The target was ferroxidase from Pterygota.

Target sequence: MAIVSLQVYLKTFTKPTKKEMEVVHVHHEPGPLTPLTYEQVCNDTLDSLSEYFEELVEKASHLKSADVSYSDGVLTVQFGVPYGTYVINRQVPNLQIWLSSPISGPKRYDFHNGCWMYRHDGVSLHELLNQEIPNIVNQDVDFFRCAYSGKSK

Starting minibinder sequence: MSKKEKKRKIKFLKALLKQHEDQYEGNKKKLAKTSDADLSEDLRMKKELLEEQIGQAKRKLAKVKAQ

Here is the predicted structure of the unmutated complex.
Amino acid sequence: MAIVSLQVYLKTFTKPTKKEMEVVHVHHEPGPLTPLTYEQVCNDTLDSLSEYFEELVEKASHLKSADVSYSDGVLTVQFGVPYGTYVINRQVPNLQIWLSSPISGPKRYDFHNGCWMYRHDGVSLHELLNQEIPNIVNQDVDFFRCAYSGKSK
Amino acid sequence: MSKKEKKRKIKFLKALLKQHEDQYEGNKKKLAKTSDADLSEDLRMKKELLEEQIGQAKRKLAKVKAQ
Repeated sequence: MAIVSLQVYLKTFTKPTKKEMEVVHVHHEPGPLTPLTYEQVCNDTLDSLSEYFEELVEKASHLKSADVSYSDGVLTVQFGVPYGTYVINRQVPNLQIWLSSPISGPKRYDFHNGCWMYRHDGVSLHELLNQEIPNIVNQDVDFFRCAYSGKSK
Repeated sequence: MSKKEKKRKIKFLKALLKQHEDQYEGNKKKLAKTSDADLSEDLRMKKELLEEQIGQAKRKLAKVKAQ
């Protein structure tokens, strides 16, 4: 038997309509994060990252087995041996993005001032990727072009 | 899915699981050696993230093997 908890019940009962989600998706400065605005900001972040990683992997001819996969809030970027795999996913209960990097390990990102920030060192998700990805794909990269990088225009 | 594709997915998921497991053990060693409260909290949260990711990789691996 599946007993719906109060939180799950409230989310199901109060789920925004498609029209309400589209209105919230209008490109405005995000206000304080709520579950609805978090979903849009996070989805836009992961969508733009997925698109850019696909471009990078397509051009990286030395990465024969590379693959980018994005579904259900989980972005997986497989670079293959010896580079490893990045996983970037939404974490709804905490209003965060979580990263698994084969180089720097796992990090939790909070949304502050228009970008995803790692509290411990003050380096954003997009800046970390700018630091780590060029040597994997053998290309200059600019993740600041992506949504909610804090520097995209 | 082809037998060749299935083998490739299994090899990949085993590698991802090892990546997560190695990072989990490294995290535990760092946590045992740190006295900084902010770093300790971050390492505990990283531990929880790695536990979830290990579980997810194991479940996906079992699912692919059953196909």

All structures and effects on binding described here were computed by a predictive model, not measured in the laboratory.

Q19H, in the binder's first helix, was predicted to impair binding. In the starting design, Q19 hydrogen-bonded to the backbone of target T85 and rested against target P102. With histidine there, the binder could not be placed reliably, possibly because the ring could not reproduce the reach and geometry of the amide. The starting design remained the baseline.

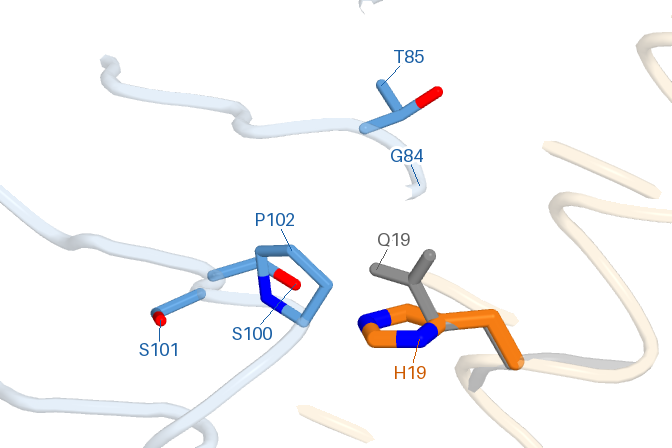
Q19H laid onto the baseline's pose near target T85 and P102, with the old side chain in gray, the new one in orange and target residues in blue. Only one of the repeated predictions is pictured each time, with dashes for its possible hydrogen bonds; some don't hold up in repeat predictions, and the text doesn't count them.

With F12Y, also in the first helix, computed binding went down sharply. F12 had lain against the target's strand residues Q78 and T85, whereas the variant had no dependable binding position. Tyrosine adds only a hydroxyl, which suggested that the site lacked either room or a polar partner for that group.

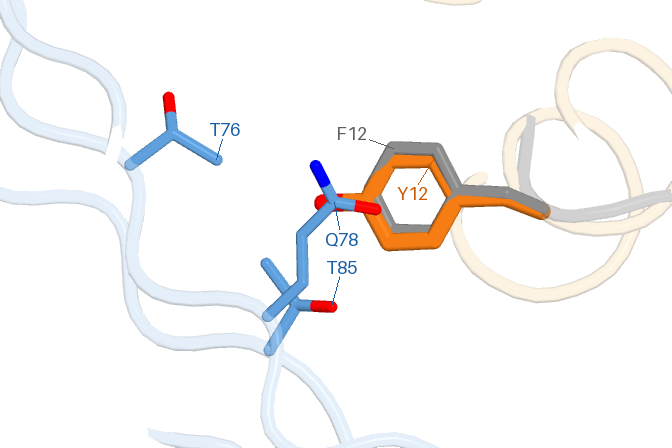
F12Y overlaid on the baseline's pose, beside target T76, Q78 and T85.

Q23L+L50W was a far poorer predicted binder. Q23, in the first helix, had hydrogen-bonded to the backbone of target S101, and L50, in the second, had contacted target P106. The variant's placement was uncertain. Losing the hydrogen bond or crowding the target loop with a bulky indole could each have been responsible.

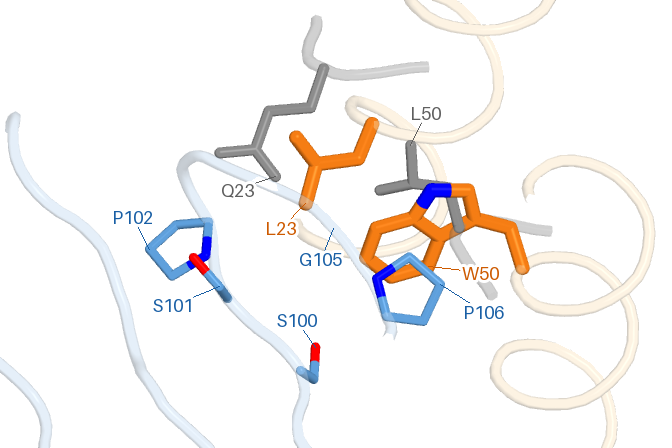
Q23L+L50W with target S100, S101, P102, G105 and P106.

D42N+M45L, in the second helix, left computed binding about the same and was not kept. N42 retained the hydrogen bond to target Y118 and touched H120, but lost the aspartate's salt bridge to target R108. L45 only grazed R108, against which methionine had packed. Elsewhere, binder E48 paired with that arginine and binder E52 met target W98, perhaps offsetting the losses.

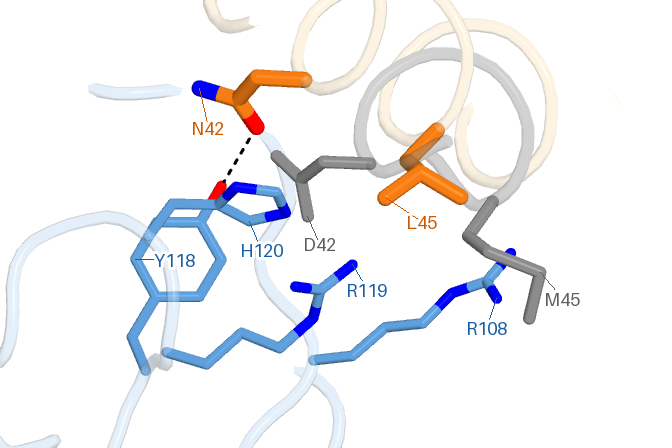
D42N+M45L among target R108, Y118, R119 and H120.

D42E was predicted to improve binding greatly, and this variant became the baseline. The glutamate gave up the salt bridge to target R108, kept the hydrogen bond to Y118 and lay against both Y118 and H120. Its extra methylene probably let it fit this target loop more closely than the shorter aspartate or asparagine.

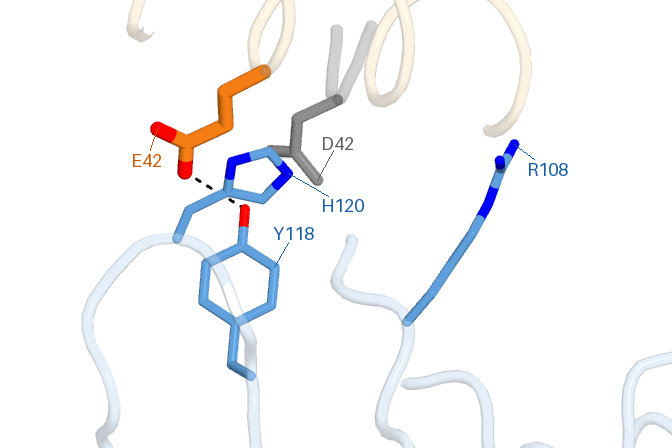
D42E beside target R108, Y118 and H120.

The modelled interface improved substantially with Q53F, in the second helix, and the mutation was carried forward. Glutamine had only brushed target L99, S100 and P106, whereas phenylalanine packed against these and against V87 and W98. A large nonpolar ring appeared to suit this mostly hydrophobic patch. In addition, binder H20 gained a hydrogen bond to target S100, and binder M45 settled against target R108 and Y118.

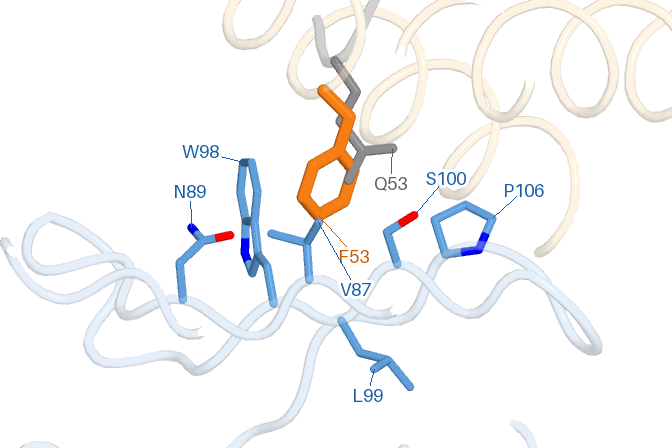
Q53F with target V87, N89, W98, L99, S100 and P106.

L49I made no appreciable difference to predicted binding, so leucine stayed. Both isomers contacted target W98, P106, K107 and R108, suggesting tolerance for a shifted branch point. Nearby, binder F53 exchanged its contact with target P106 for one with N89, and binder K46 lost a hydrogen bond to the backbone of target S104.

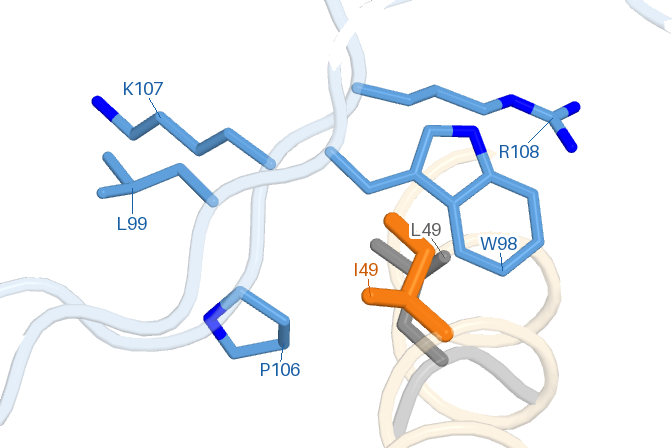
L49I facing target W98, P106, K107 and R108.

Computed binding was essentially unchanged by L39V, which was not retained. Neither leucine nor valine made a lasting contact with the target from this position in the second helix, consistent with a site outside the interface.

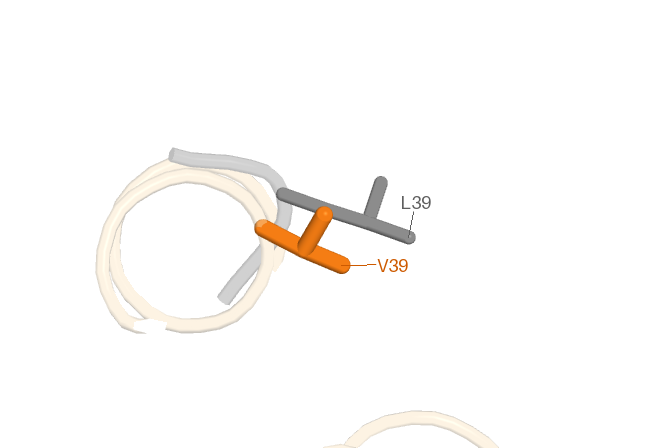
L39V, with no target residue near enough to be drawn.

L49M was about as good a predicted binder as the baseline and did not replace it. Methionine covered the same target residues as leucine: W98, P106, K107 and R108. The binder's M45 lost contact with target Y118, its K46 with the target S104 backbone and its F53 with target P106, at no evident cost. Position 49 seemed to accept various nonpolar side chains of similar size.

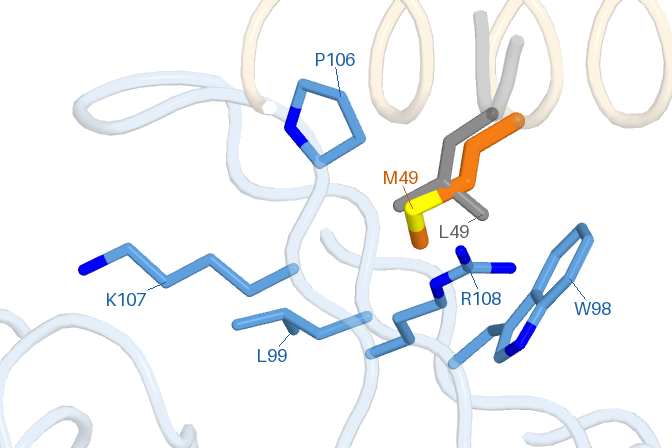
L49M against target W98, P106, K107 and R108.

K46M+E52M had little net effect on computed binding and was set aside. M46 still leaned on target P106 but lacked the lysine's hydrogen bond to the S104 backbone, while M52 touched target W98 just as glutamate had. Binder F53 lost its contact with target P106. In this combination, neither charge appeared essential as long as both side chains kept their packing.

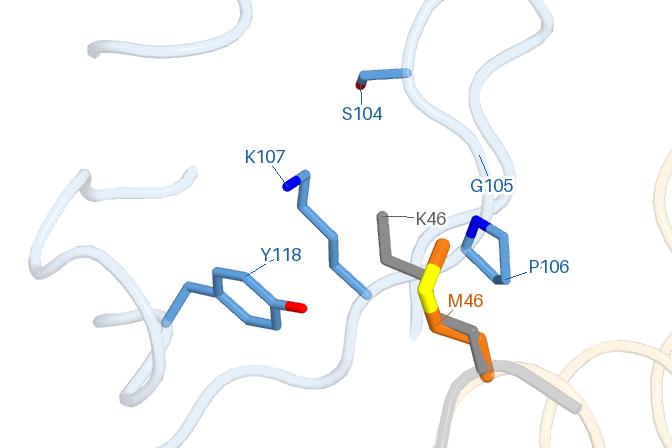
K46M near target S104, P106, K107 and Y118.

Q19F was predicted to impair binding severely. Phenylalanine could not supply the glutamine's hydrogen bond to the backbone of target T85, and no reliable bound arrangement emerged. Together with Q19H, this suggested that the space beside target T85 and P102 suited a slender, flexible amide better than a ring.

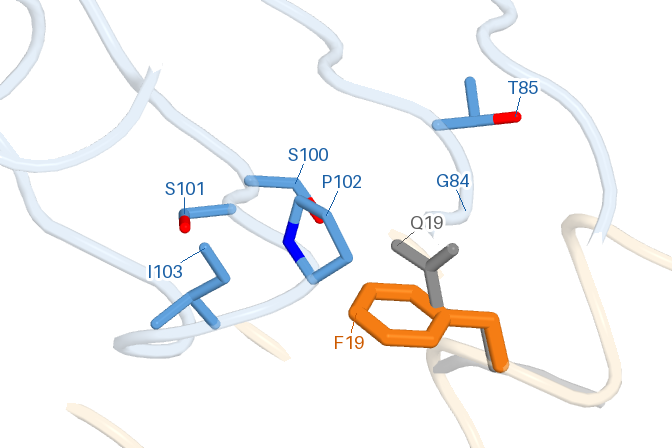
Q19F superimposed on the baseline's pose, near target G84, T85, S101 and P102.

With L17I+E52F, computed binding went up, and both mutations entered the baseline. Position 17, in the first helix, had no persistent target contact before or after. F52 kept the contact that glutamate had made with target W98 and extended to N89 and Q91, although binder F53 slipped off target P106. The ring's broader coverage of the target strands was a plausible cause, but this variant alone did not separate the mutations.

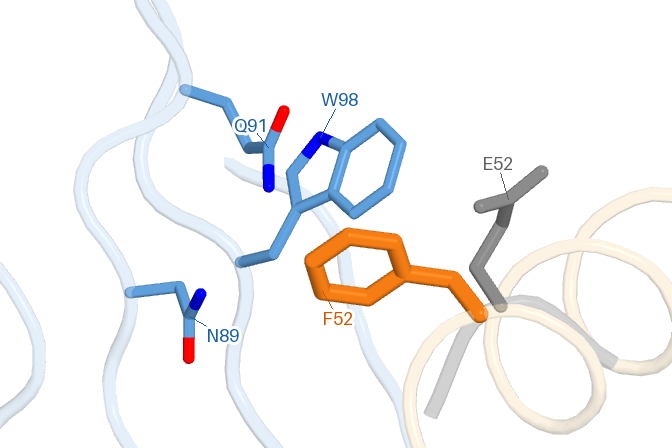
E52F beside target N89, Q91 and W98.

M45E+F52G left predicted binding roughly level and was not adopted. Glycine gave up the ring's contacts with target N89, Q91 and W98. Where M45 had packed against target R108 and Y118, E45 formed salt bridges with R108 and R119 and hydrogen-bonded to H120. Binder K46 also gained a hydrogen bond to the backbone of target P106. An acid facing this basic patch may have compensated for the missing ring, though M45E was not examined alone.

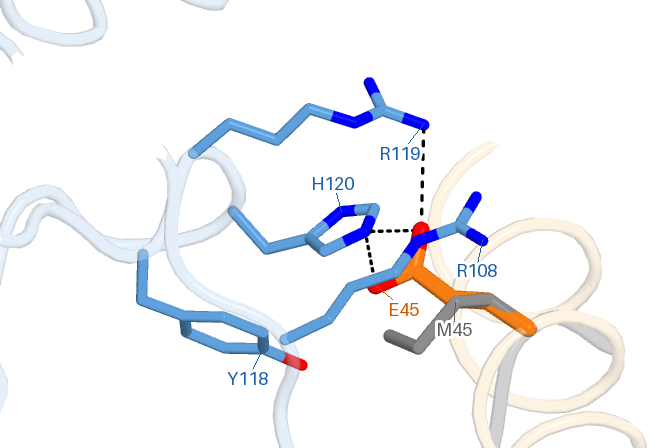
M45E among target R108, Y118, R119 and H120.

The modelled interface deteriorated markedly with E42F+K46V. F42 still touched target H120 but lost both the hydrogen bond and the packing with Y118, and binder M45 also parted from that tyrosine. V46 stayed against target P106 without bonding to the S104 backbone. Since earlier variants had shed the S104 bond without apparent harm, disengagement from target Y118 was the likelier explanation, although a penalty from the short, branched valine could not be excluded.

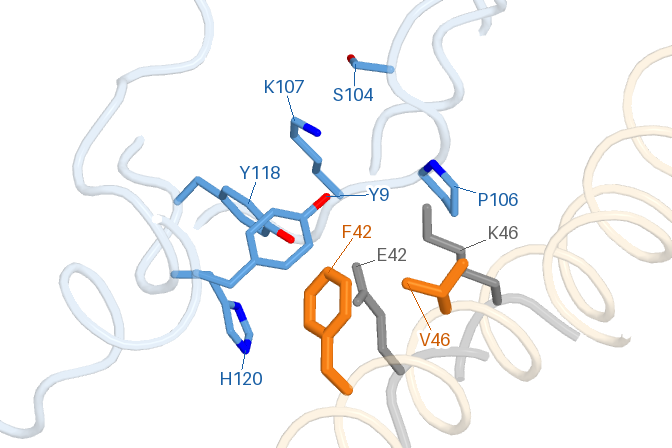
E42F+K46V with target S104, P106, Y118 and H120.

M45Q neither raised nor lowered computed binding appreciably, and methionine was kept. Glutamine remained against target R108 and traded the contact with Y118 for a hydrogen bond to H120, while binder K46 gained one to the backbone of target P106. Polar and nonpolar contacts seemed about equally useful at position 45.

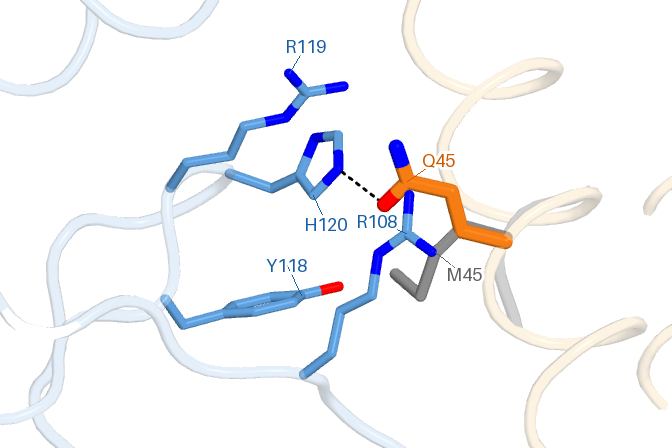
M45Q next to target R108, Y118, R119 and H120.

L49G+F52T was a poorer predicted binder than the baseline. Leucine's packing across target W98, P106, K107 and R108 dwindled to faint contact with W98 and R108, and T52 reached only W98. Binder M45 also lost target Y118. New polar contacts linked binder M45 and E48 to target R108, and binder K46 to the target P106 backbone, but these apparently could not replace the nonpolar surface removed by the pair of mutations.

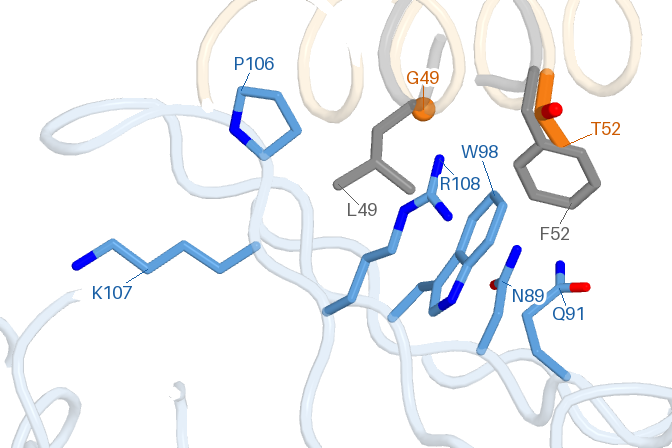
L49G+F52T opposite target N89, Q91, W98, P106 and R108.

Computed binding went down with F52L, so phenylalanine stayed. Leucine held on to target W98 but did not reach N89 or Q91. Binder M45 also lost its packing against target R108 and Y118, gaining a backbone hydrogen bond to R108 instead. This single mutation indicated that the broad ring offered something hydrophobicity alone did not, and it supported a role for F52 in the gain from L17I+E52F.

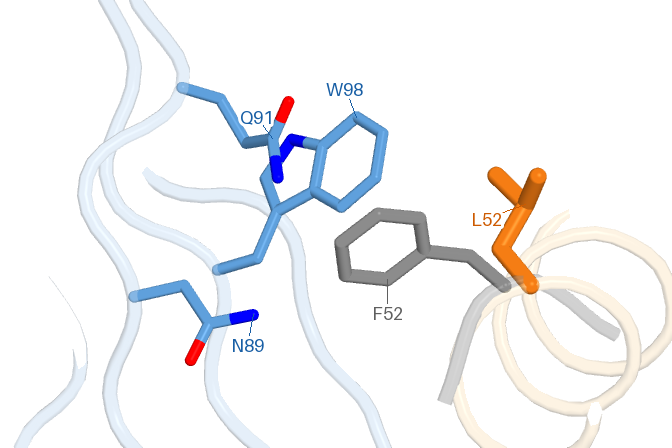
F52L beside target N89, Q91 and W98.

The best design overall was L17I+D42E+E52F+Q53F, a far better predicted binder than the starting design, with a confidently modelled interface.

Final sequence: MSKKEKKRKIKFLKALIKQHEDQYEGNKKKLAKTSDADLSEELRMKKELLEFFIGQAKRKLAKVKAQ

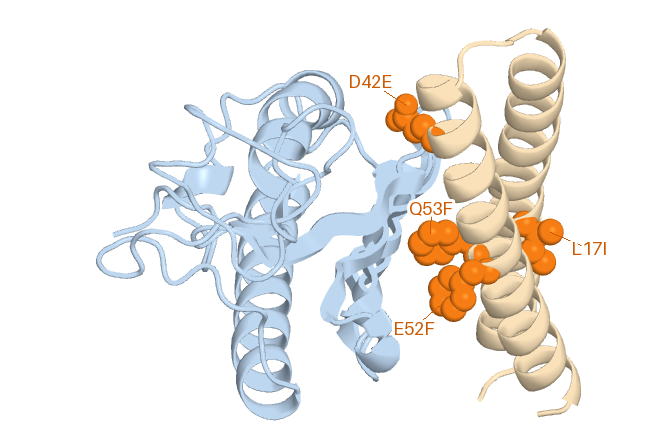
The whole final complex, with the target in pale blue, the binder in pale orange and the side chains that differ from the start as orange spheres.

Taken together, the predictions favored a binder that covered the target's strands around W98 with large nonpolar side chains and flanked them with well-placed hydrogen bonds. On the second helix, this meant phenylalanine at 53, over target V87, W98, L99 and S100, and phenylalanine at 52, over target N89, Q91 and W98. Leucine, isoleucine and methionine served about equally at 49. Position 42 did best as glutamate, long enough to hydrogen-bond to target Y118 while lying against it and H120. On the first helix, the predictions favored phenylalanine at 12, against target T76, Q78 and T85, and glutamine at 19, bonded to the target T85 backbone. Binder Q23 and L50 also appeared worth keeping, though they were only changed together. Binder position 45 tolerated a polar side chain, and 17 and 39 lay away from the contact surface.

The models disfavored rings at binder position 19, tyrosine at 12 and leucine at 52, along with the combinations Q23L+L50W, E42F+K46V and L49G+F52T. In general, they argued against replacing the hydrogen-bonding side chains at 19, 23 and 42 with nonpolar ones, and against thinning the cover over target W98 and its neighbors.